Shaping a minibinder around a loop methionine

A methionine sits on a loop of our target, a DUF1905 domain-containing protein, with a glycine beside it and a valine on a neighboring strand. The starting design, an 83-residue minibinder, lays its first and third helices across this patch and the polar residues around it. All structures and binding effects described here come from a structure prediction model, not from experiments.

The target sequence: MSKYEFDARIIKHEGLDAGYIEFPYVVEKEFGKKGQVKVKAFFDGLLYRGSLVKMGHDCHIIGLTKEICKKIGKNSGDIVHVIIEEDLEERTIEIPAELLERLSADGTAMELFEKLSYTHKKEYVQWIMSAKKEKTRIQQIEKAVEMIKNRRKEP

The starting binder: SEEELRRLKEKAEDIRIVAEQLEKELENRGLLSEELRRLFNEVRRLLKEFAERSNKREILEKLAKLFMKVYVKGYIAKMKANQ

Predicted starting complex, target first:
């Protein structure tokens, strides 16, 4: 697991709100990958999950949104302190906000859900999202929380 | 020069790889709009033109400008899906 720390100037992309910084290491050498590499970036300590990409530049770059620049109080032309490490989370699940809220209200339910495998988490989320009506989806969320509390691995 | 031609080909290949990866990611997530699909088709057209034509520097400049636009639009689509 490699961690890269450096200062970089924010470069404005002409015609767009986004800025970017250049990665001063050879990505193919450092990561053994071509194309994009998913990373956790810290811009002046602010976490941002994005990608190192090579898009006709001499090096890989990573973009900063206008929101990030606003939060760190910087603009194009400014120097930002950058920490980058490879993002090795291979599987992520977009958890519906209502399910997350309900799980978070019950610490036991949240702990048990987090211990489920990626596949079992995905099966619960897909089952909930298959409901076409909001009332049914809410009912399935309540049922899912109860099933998880009873240590049932799938809906 | 030989060196310049090699650098141009490397840059075009870099774009091809990222474009392919990004398009597949967007399609798999259901984020590949008709606008984005048309833009990826244009990227592929310019890559073919780059391979076939002698004015490679001019074509690469067009390709790089187009792909930056495509990349940013794809990035915005992914960020909106995460909200």
């Amino acid at each position: 697991m490699s961690k890269y720390e450096f200062d970089a100037r924010i470069i404005k992309h002409e015609g767009l709100d986004a800025g970017y910084i250049e990665f001063p290491y050879v990505v193919e050498k450092e990561f053994g990958k071509k194309g994009q590499v998913k990373v956790k970036a810290f811009f002046d300590g602010l976490l941002y999950r994005g990608s190192l990409v090579k898009m006709g530049h001499d090096c890989h770059i990573i973009g900063l949104t206008k929101e990030i620049c606003k939060k760190i109080g910087k603009n194009s032309g400014d120097i930002v302190h950058v920490i980058i490490e490879e993002d090795l989370e291979e599987r992520t699940i977009e958890i519906p906000a209502e399910l997350l809220e309900r799980l978070s209200a019950d610490g036991t339910a949240m702990e048990l859900f987090e211990k489920l495998s990626y596949t079992h988490k995905k099966e619960y989320v897909q089952w909930i999202m298959s409901a076409k009506k909001e009332k049914t989806r809410i009912q399935q969320i309540e049922k899912a929380v109860e099933m998880i509390k009873n240590r049932r691995k799938e809906p | 020069s030989e060196e310049e031609l090699r650098r141009l080909k490397e840059k075009a290949e870099d774009i091809r790889i990222v474009a392919e990866q990004l398009e597949k990611e967007l399609e798999n997530r259901g984020l590949l709009s008709e606008e984005l699909r048309r833009l990826f088709n244009e990227v592929r057209r310019l890559l073919k033109e780059f391979a076939e034509r002698s004015n490679k520097r001019e074509i690469l400049e067009k390709l790089a400008k187009l792909f930056m636009k495509v990349y940013v639009k794809g990035y915005i689509a992914k960020m909106k899906a995460n909200q």

Each step alters the current lead, meaning the best design so far, and is judged against it. We begin on the binder's third helix, where asparagine in place of Phe67 is expected to reduce affinity. The phenylalanine rests against the target's Met55, and with asparagine the model cannot place the binder reliably. A small polar amide is probably a poor partner for a greasy methionine.

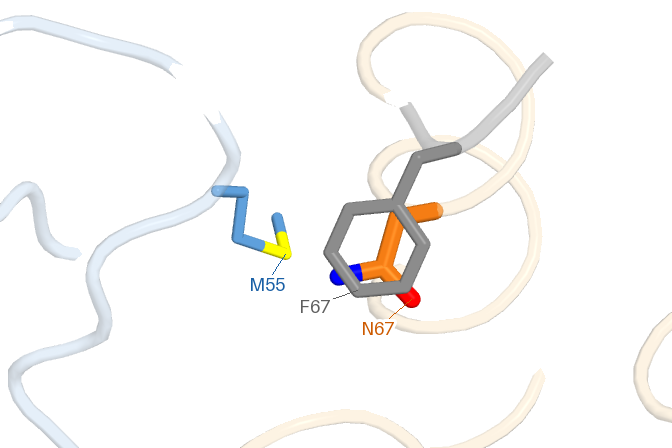
Asparagine in place of Phe67 near the target's Met55, with the old side chain gray, the new one orange and the target's residues blue. Dashes in these pictures mark polar contacts in a single prediction; the description keeps to bonds found in a majority of the models.

Serine in place of Tyr71, together with aspartate in place of Asn82, is predicted to be damaging. Both positions are on the third helix, where Tyr71 covers the target's Val53 and Met55 and Asn82 has no regular partner. The variant finds no convincing binding mode. Losing the ring is the likelier cause, though the two effects cannot be separated.

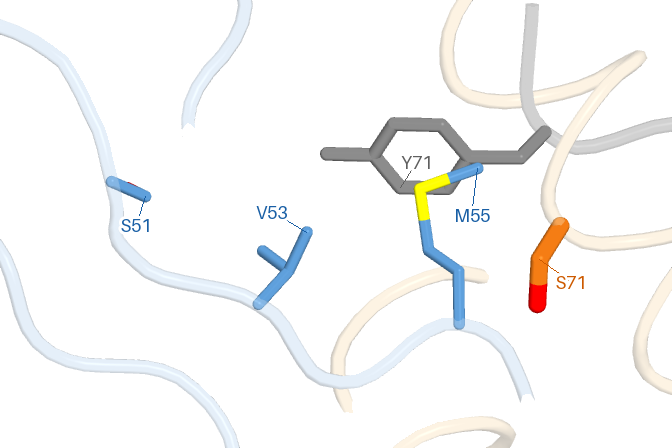
Serine in place of Tyr71, with the target's Ser51, Val53 and Met55.

Next come arginine in place of Gln21 and phenylalanine in place of Tyr75, and the predicted effect is negative. In the current lead, Gln21 on the first helix hydrogen-bonds to the backbone of the target's Gln36, while Tyr75 on the third bonds to the target's Tyr48 and touches Thr65. Altering both hydrogen-bonding groups may be why the complex becomes uncertain.

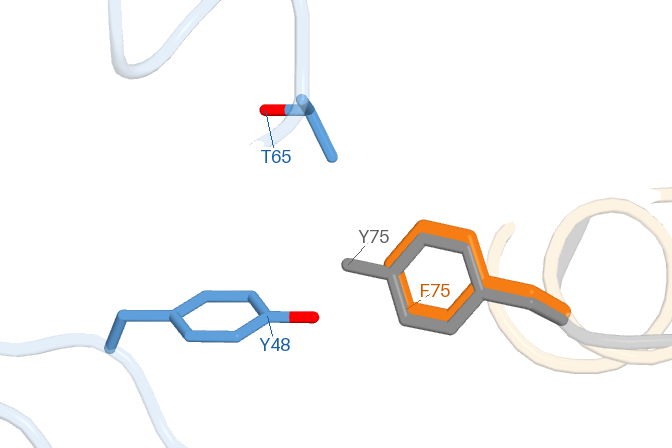
Phenylalanine in place of Tyr75, overlaid on the earlier pose by the target's Tyr48 and Thr65.

Leucine in place of Val72 is predicted to be tolerated. Valine touches the target's Leu16, and the longer leucine also reaches His13 and Ala18, while other third-helix residues pick up contacts too. There seems to be room here, but more contact brings no clear advantage, and valine stays.

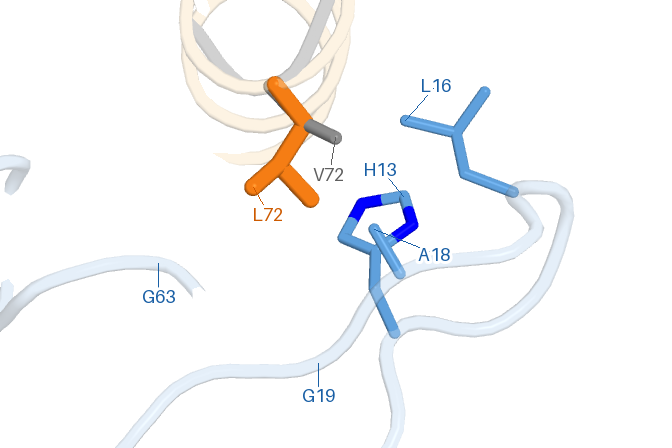
Leucine in place of Val72 near the target's His13, Leu16 and Ala18, with the old binder overlaid on the new pose.

Pairing phenylalanine in place of Tyr71 with glutamate in place of Ala81 is expected to hurt. Phenylalanine keeps a ring that could lie on the target's Val53 and Met55, and the binder's Ala81 has no consistent contact to lose, yet the binder's placement becomes doubtful. The missing hydroxyl, the new charge or both could be responsible.

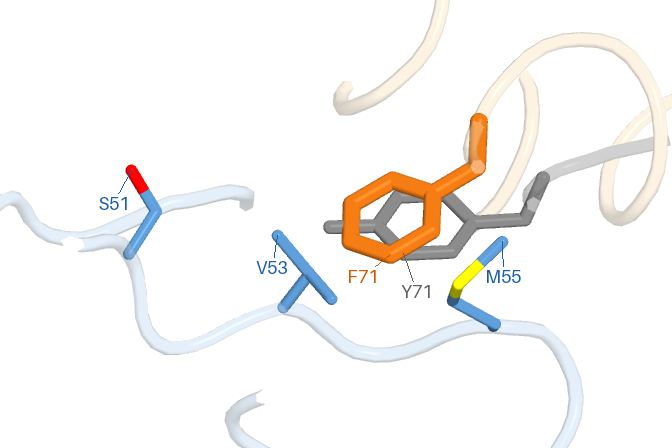
Phenylalanine in place of Tyr71, beside the target's Ser51, Val53 and Met55.

On the first helix, valine in place of Asp14 combined with glycine in place of Glu25 is computed to be unfavorable. The two acids form salt bridges with the target's Lys54 and Lys38, respectively, and no dependable complex emerges without them. Besides removing charge pairing, this step may loosen the helix, since glycine makes a backbone more flexible.

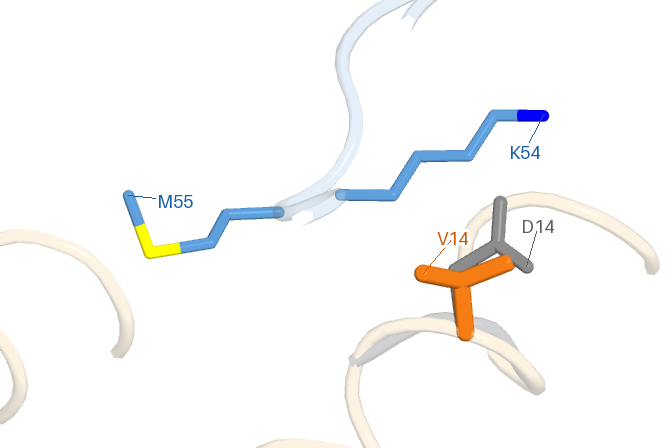
Valine in place of Asp14, overlaid on the earlier pose near the target's Lys54 and Met55.

With asparagine in place of Met68, the predicted effect is negative. This third-helix methionine lies against the target's His13 and Met55, whereas the asparagine variant has no settled position on the target. Asparagine is presumably too short and polar to fill the same space.

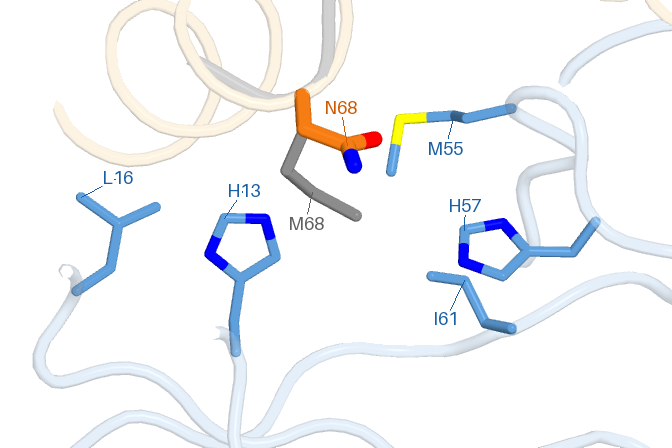
Asparagine in place of Met68, overlaid on the earlier pose among the target's His13, Leu16, Met55, His57 and Ile61.

Tryptophan in place of Tyr71 is computed to be neutral. The indole covers the target's Val53 and Met55 as tyrosine does, and the binder's Glu25 adds a hydrogen bond to the target's Gln36. Another large aromatic with a polar group can apparently do this job, but the starting design remains the current lead.

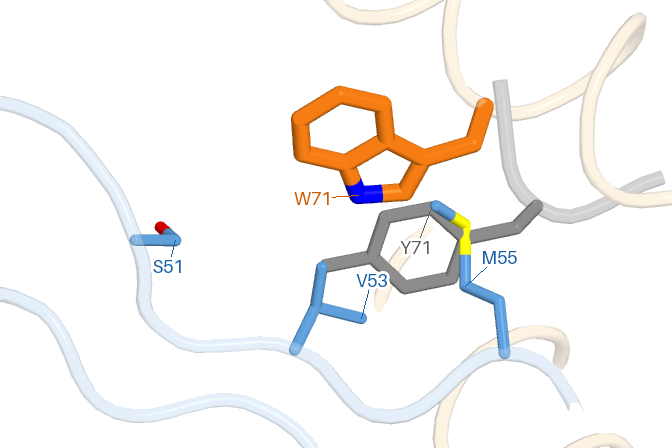
Tryptophan in place of Tyr71, with the target's Ser51, Val53 and Met55.

Glutamate in place of Arg29, along with glutamine in place of Tyr75, is expected to enhance affinity. Arg29 has no lasting partner, whereas the glutamate forms a salt bridge from the first helix to the target's Arg91. Glutamine gives up the ring's packing but preserves the hydrogen bond to the target's Tyr48. Elsewhere, the binder's Tyr71 gains a bond to the backbone of the target's Ser51, and its Asp14 loses the salt bridge to the target's Lys54. Either substitution could supply the benefit, and both enter the current lead.

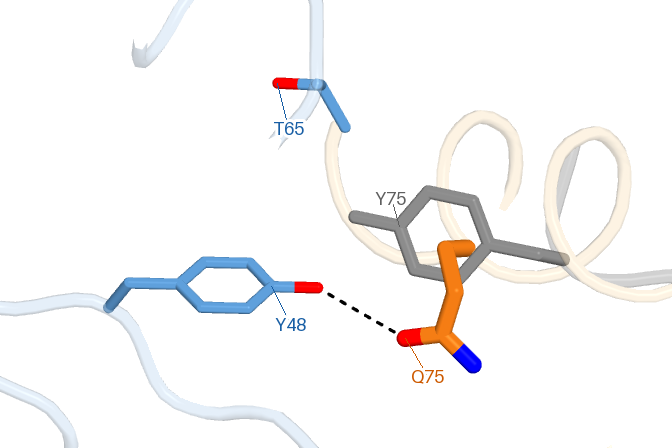
Glutamine in place of Tyr75, beside the target's Tyr48 and Thr65.

Tyrosine in place of Asp14 is predicted to be severely damaging. The aspartate still leans on the target's Lys54, and with tyrosine the model loses track of where the binder belongs. A bulky ring may crowd this loop, where a small acid suits the nearby positive charge.

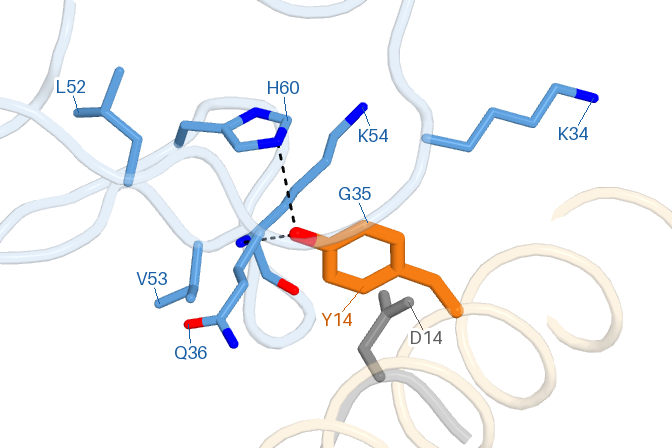
Tyrosine in place of Asp14, with target residues including Lys34, Gly35, Val53 and Lys54.

Introducing tryptophan in place of Glu29 and isoleucine in place of Tyr71 is expected to reduce affinity. One removes the acid paired with the target's Arg91, and the other removes the ring on Val53 and Met55 along with the hydroxyl that can reach Ser51. No trustworthy arrangement results, and either loss could account for that.

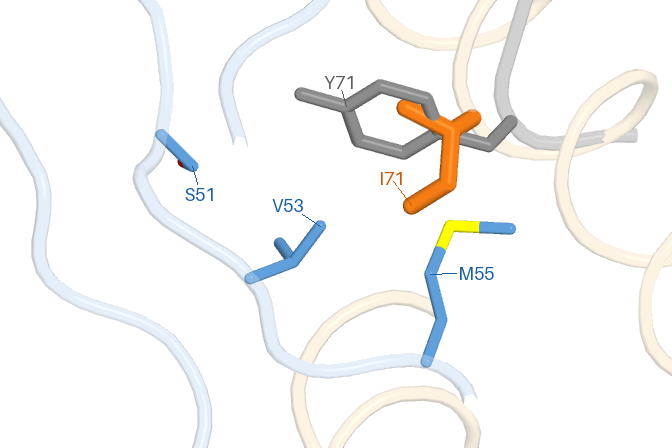
Isoleucine in place of Tyr71, near the target's Ser51, Val53 and Met55.

For tryptophan in place of Phe67 with leucine in place of Tyr71, the predicted effect is strongly negative. Both original rings touch the target's Met55, and the variant's docking is unresolved. Added bulk at one position and a smaller, purely nonpolar side chain at the other may together spoil the fit around that methionine.

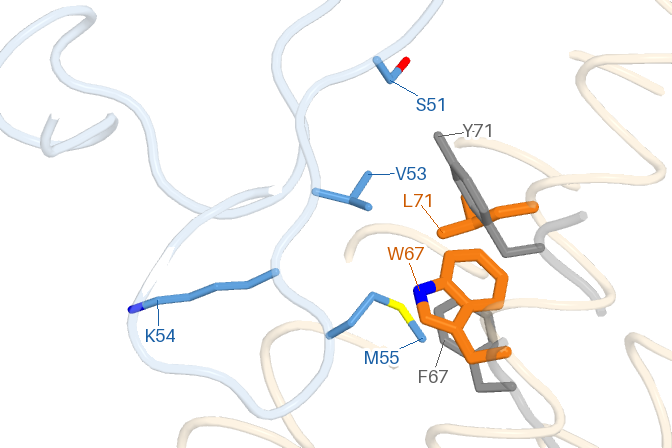
Tryptophan in place of Phe67 and leucine in place of Tyr71, with the target's Ser51, Val53, Lys54 and Met55.

Farther along the third helix, tyrosine in place of Met79 is expected to leave affinity about unchanged. Methionine meets the target's Tyr48, Thr65 and Ile68. Tyrosine trades Thr65 for Glu67 and hydrogen-bonds to the target's Lys71. The exchange looks roughly even, and the current lead keeps methionine.

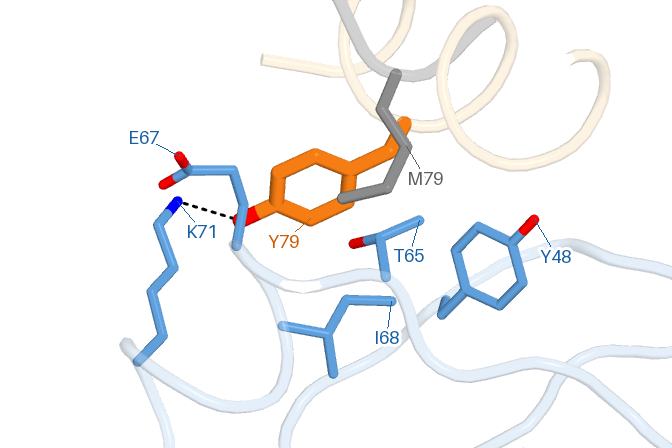
Tyrosine in place of Met79, among the target's Tyr48, Thr65, Glu67, Ile68 and Lys71.

Aspartate in place of Met68 is computed to be highly unfavorable. In the current lead, this methionine nestles among the target's His13, Leu16, Met55 and Ile61, and with aspartate the interface can no longer be modelled with confidence. Burying a charge in such nonpolar surroundings is probably costly, in keeping with the asparagine result.

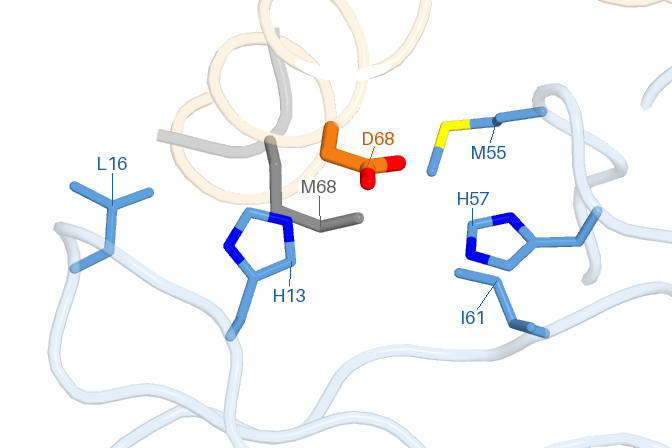
Aspartate in place of Met68, with the target's His13, Leu16, Met55, His57 and Ile61.

Tyrosine in place of Gly74 is expected to enhance affinity greatly. The glycine has no stable contact, and the tyrosine only grazes the target's Gln36, Lys38 and Ser51, so direct contacts do not explain so large an effect. Replacing glycine may steady the third helix, or the ring may support its neighbors. Tyr74 joins the current lead.

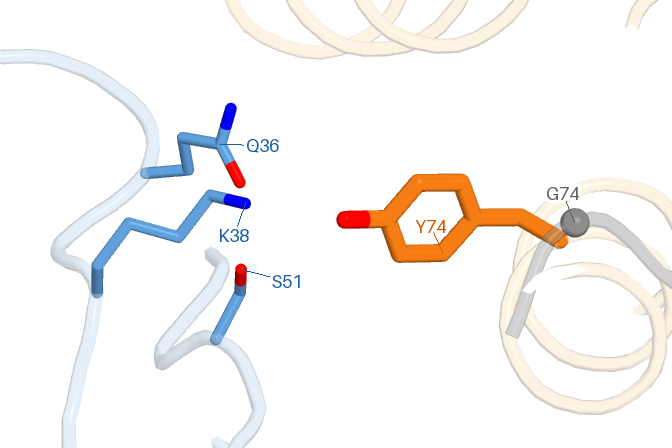
Tyrosine in place of Gly74, near the target's Gln36, Lys38 and Ser51.

Valine in place of Tyr71 is expected to hurt badly. By now the tyrosine hydrogen-bonds to the target's backbone at Ser51 and Gly63 while lying over Val53 and Met55. The valine variant yields no credible complex, probably because a short, branched side chain offers neither the reach nor the polar tip. Here the loss can be assigned to position 71 alone.

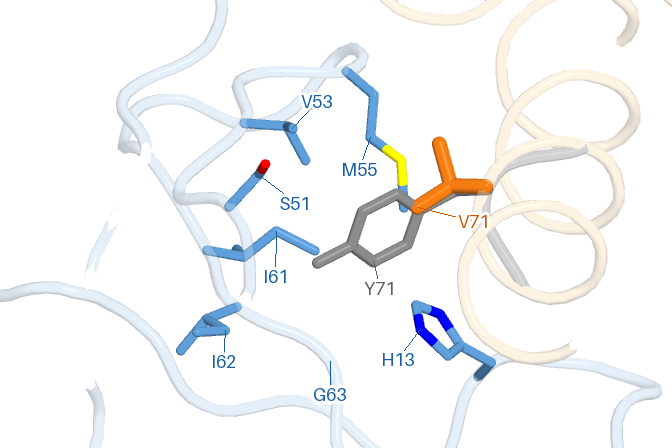
Valine in place of Tyr71, overlaid on the earlier pose with target residues including Ser51, Val53, Met55 and Gly63.

Methionine in place of Phe67 is predicted to be advantageous. Like the ring, it touches the target's Met55. Around it, the binder's Ile15, Val18 and Met68 gain contact with the target's Gly56, Met55 and His13, respectively. A flexible side chain that, unlike asparagine, stays hydrophobic may let both helices settle closer. The substitution is carried forward.

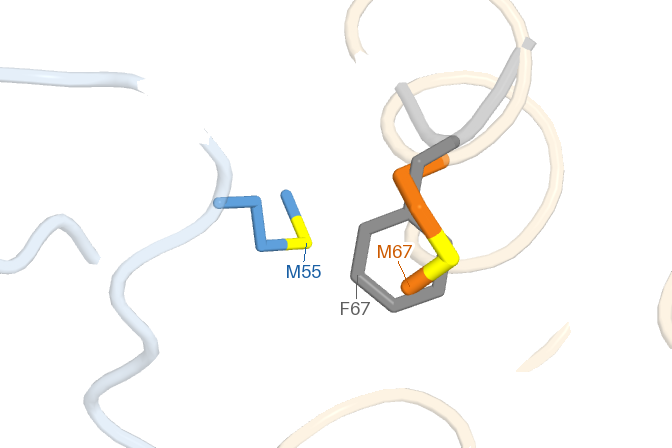
Methionine in place of Phe67, beside the target's Met55.

Back on the first helix, leucine in place of Lys11 plus arginine in place of Glu29 is computed to be unfavorable. Leucine stays against the target's Gly56 and adds His57, but forfeits the salt bridge to Asp58. Arginine pairs with the target's Glu90 instead of Arg91, and Glu90 also ends up near the binder's like-charged Glu25. The original charge pairs seem to suit the site better, although neither substitution can be blamed individually.

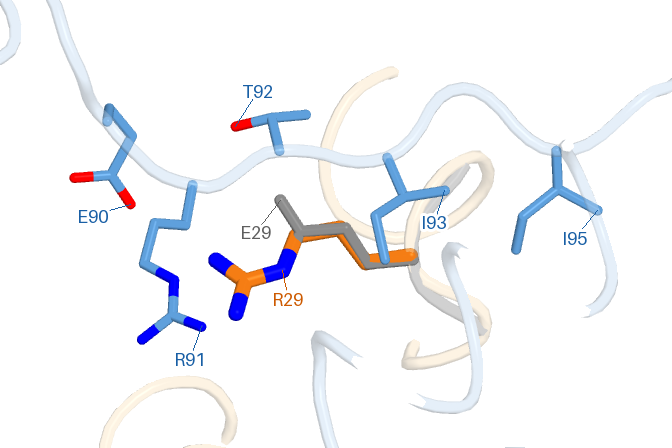
Arginine in place of Glu29 near the target's Glu90 and Arg91, with the old binder overlaid on the new pose.

Leucine in place of Met68, accompanied by phenylalanine in place of Met79, is predicted to be damaging. Leucine holds on to the target's His13 and Met55 but loses Tyr20, His57 and Ile61. Phenylalanine keeps the target's Glu67 but loses Tyr48, Thr65 and Ile68. Unbranched methionines may follow these surfaces more closely, though each position's share of the effect is unknown.

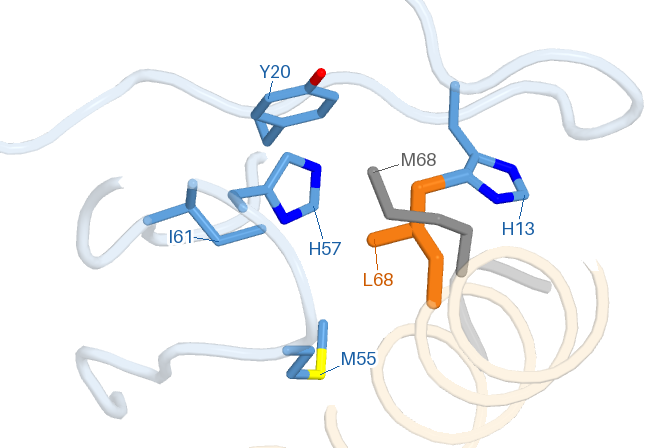
Leucine in place of Met68, among the target's His13, Tyr20, Met55, His57 and Ile61.

The best design overall therefore carries Glu29, Met67, Tyr74 and Gln75, a combination expected to enhance affinity greatly over the start.

Its sequence: SEEELRRLKEKAEDIRIVAEQLEKELENEGLLSEELRRLFNEVRRLLKEFAERSNKREILEKLAKLMMKVYVKYQIAKMKANQ

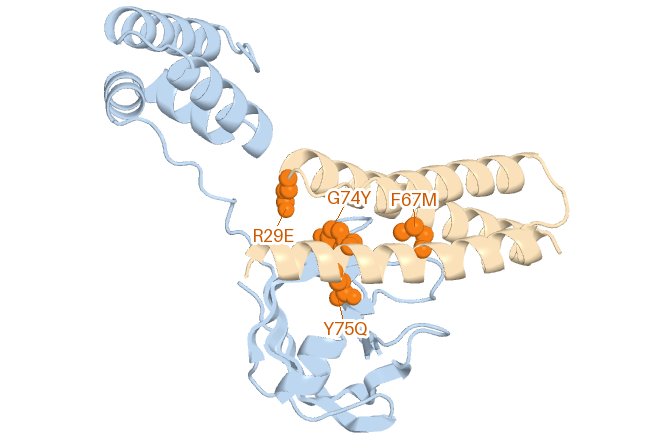
The final complex, with the target pale blue, the binder pale orange and the side chains that differ from the start as orange spheres.

Against this target, the predictions favor a hydrophobic collar around its Met55, built from the binder's Ile15, Val18, Met67, Met68 and Tyr71. Flexible methionine is the preferred side chain among those tried at 67 and 68. Position 71 calls for a large aromatic with a polar group: tyrosine can bond to the target's backbone, and tryptophan is tolerated in the starting design. Tyrosine is strongly favored over glycine at 74, while 72 and 79 have room for leucine and tyrosine, respectively, without predicted gain.

Around that center, the favored design matches the target's polar groups. The binder's Lys11, Glu25 and Glu29 face the target's Asp58, Lys38 and Arg91, and its glutamines at 21 and 75 hydrogen-bond to the target's Gln36 and Tyr48, though the evidence for these positions comes from paired substitutions. The predictions argue most clearly against short polar or charged side chains at 67 and 68, a small side chain at 71 and a bulky ring at 14.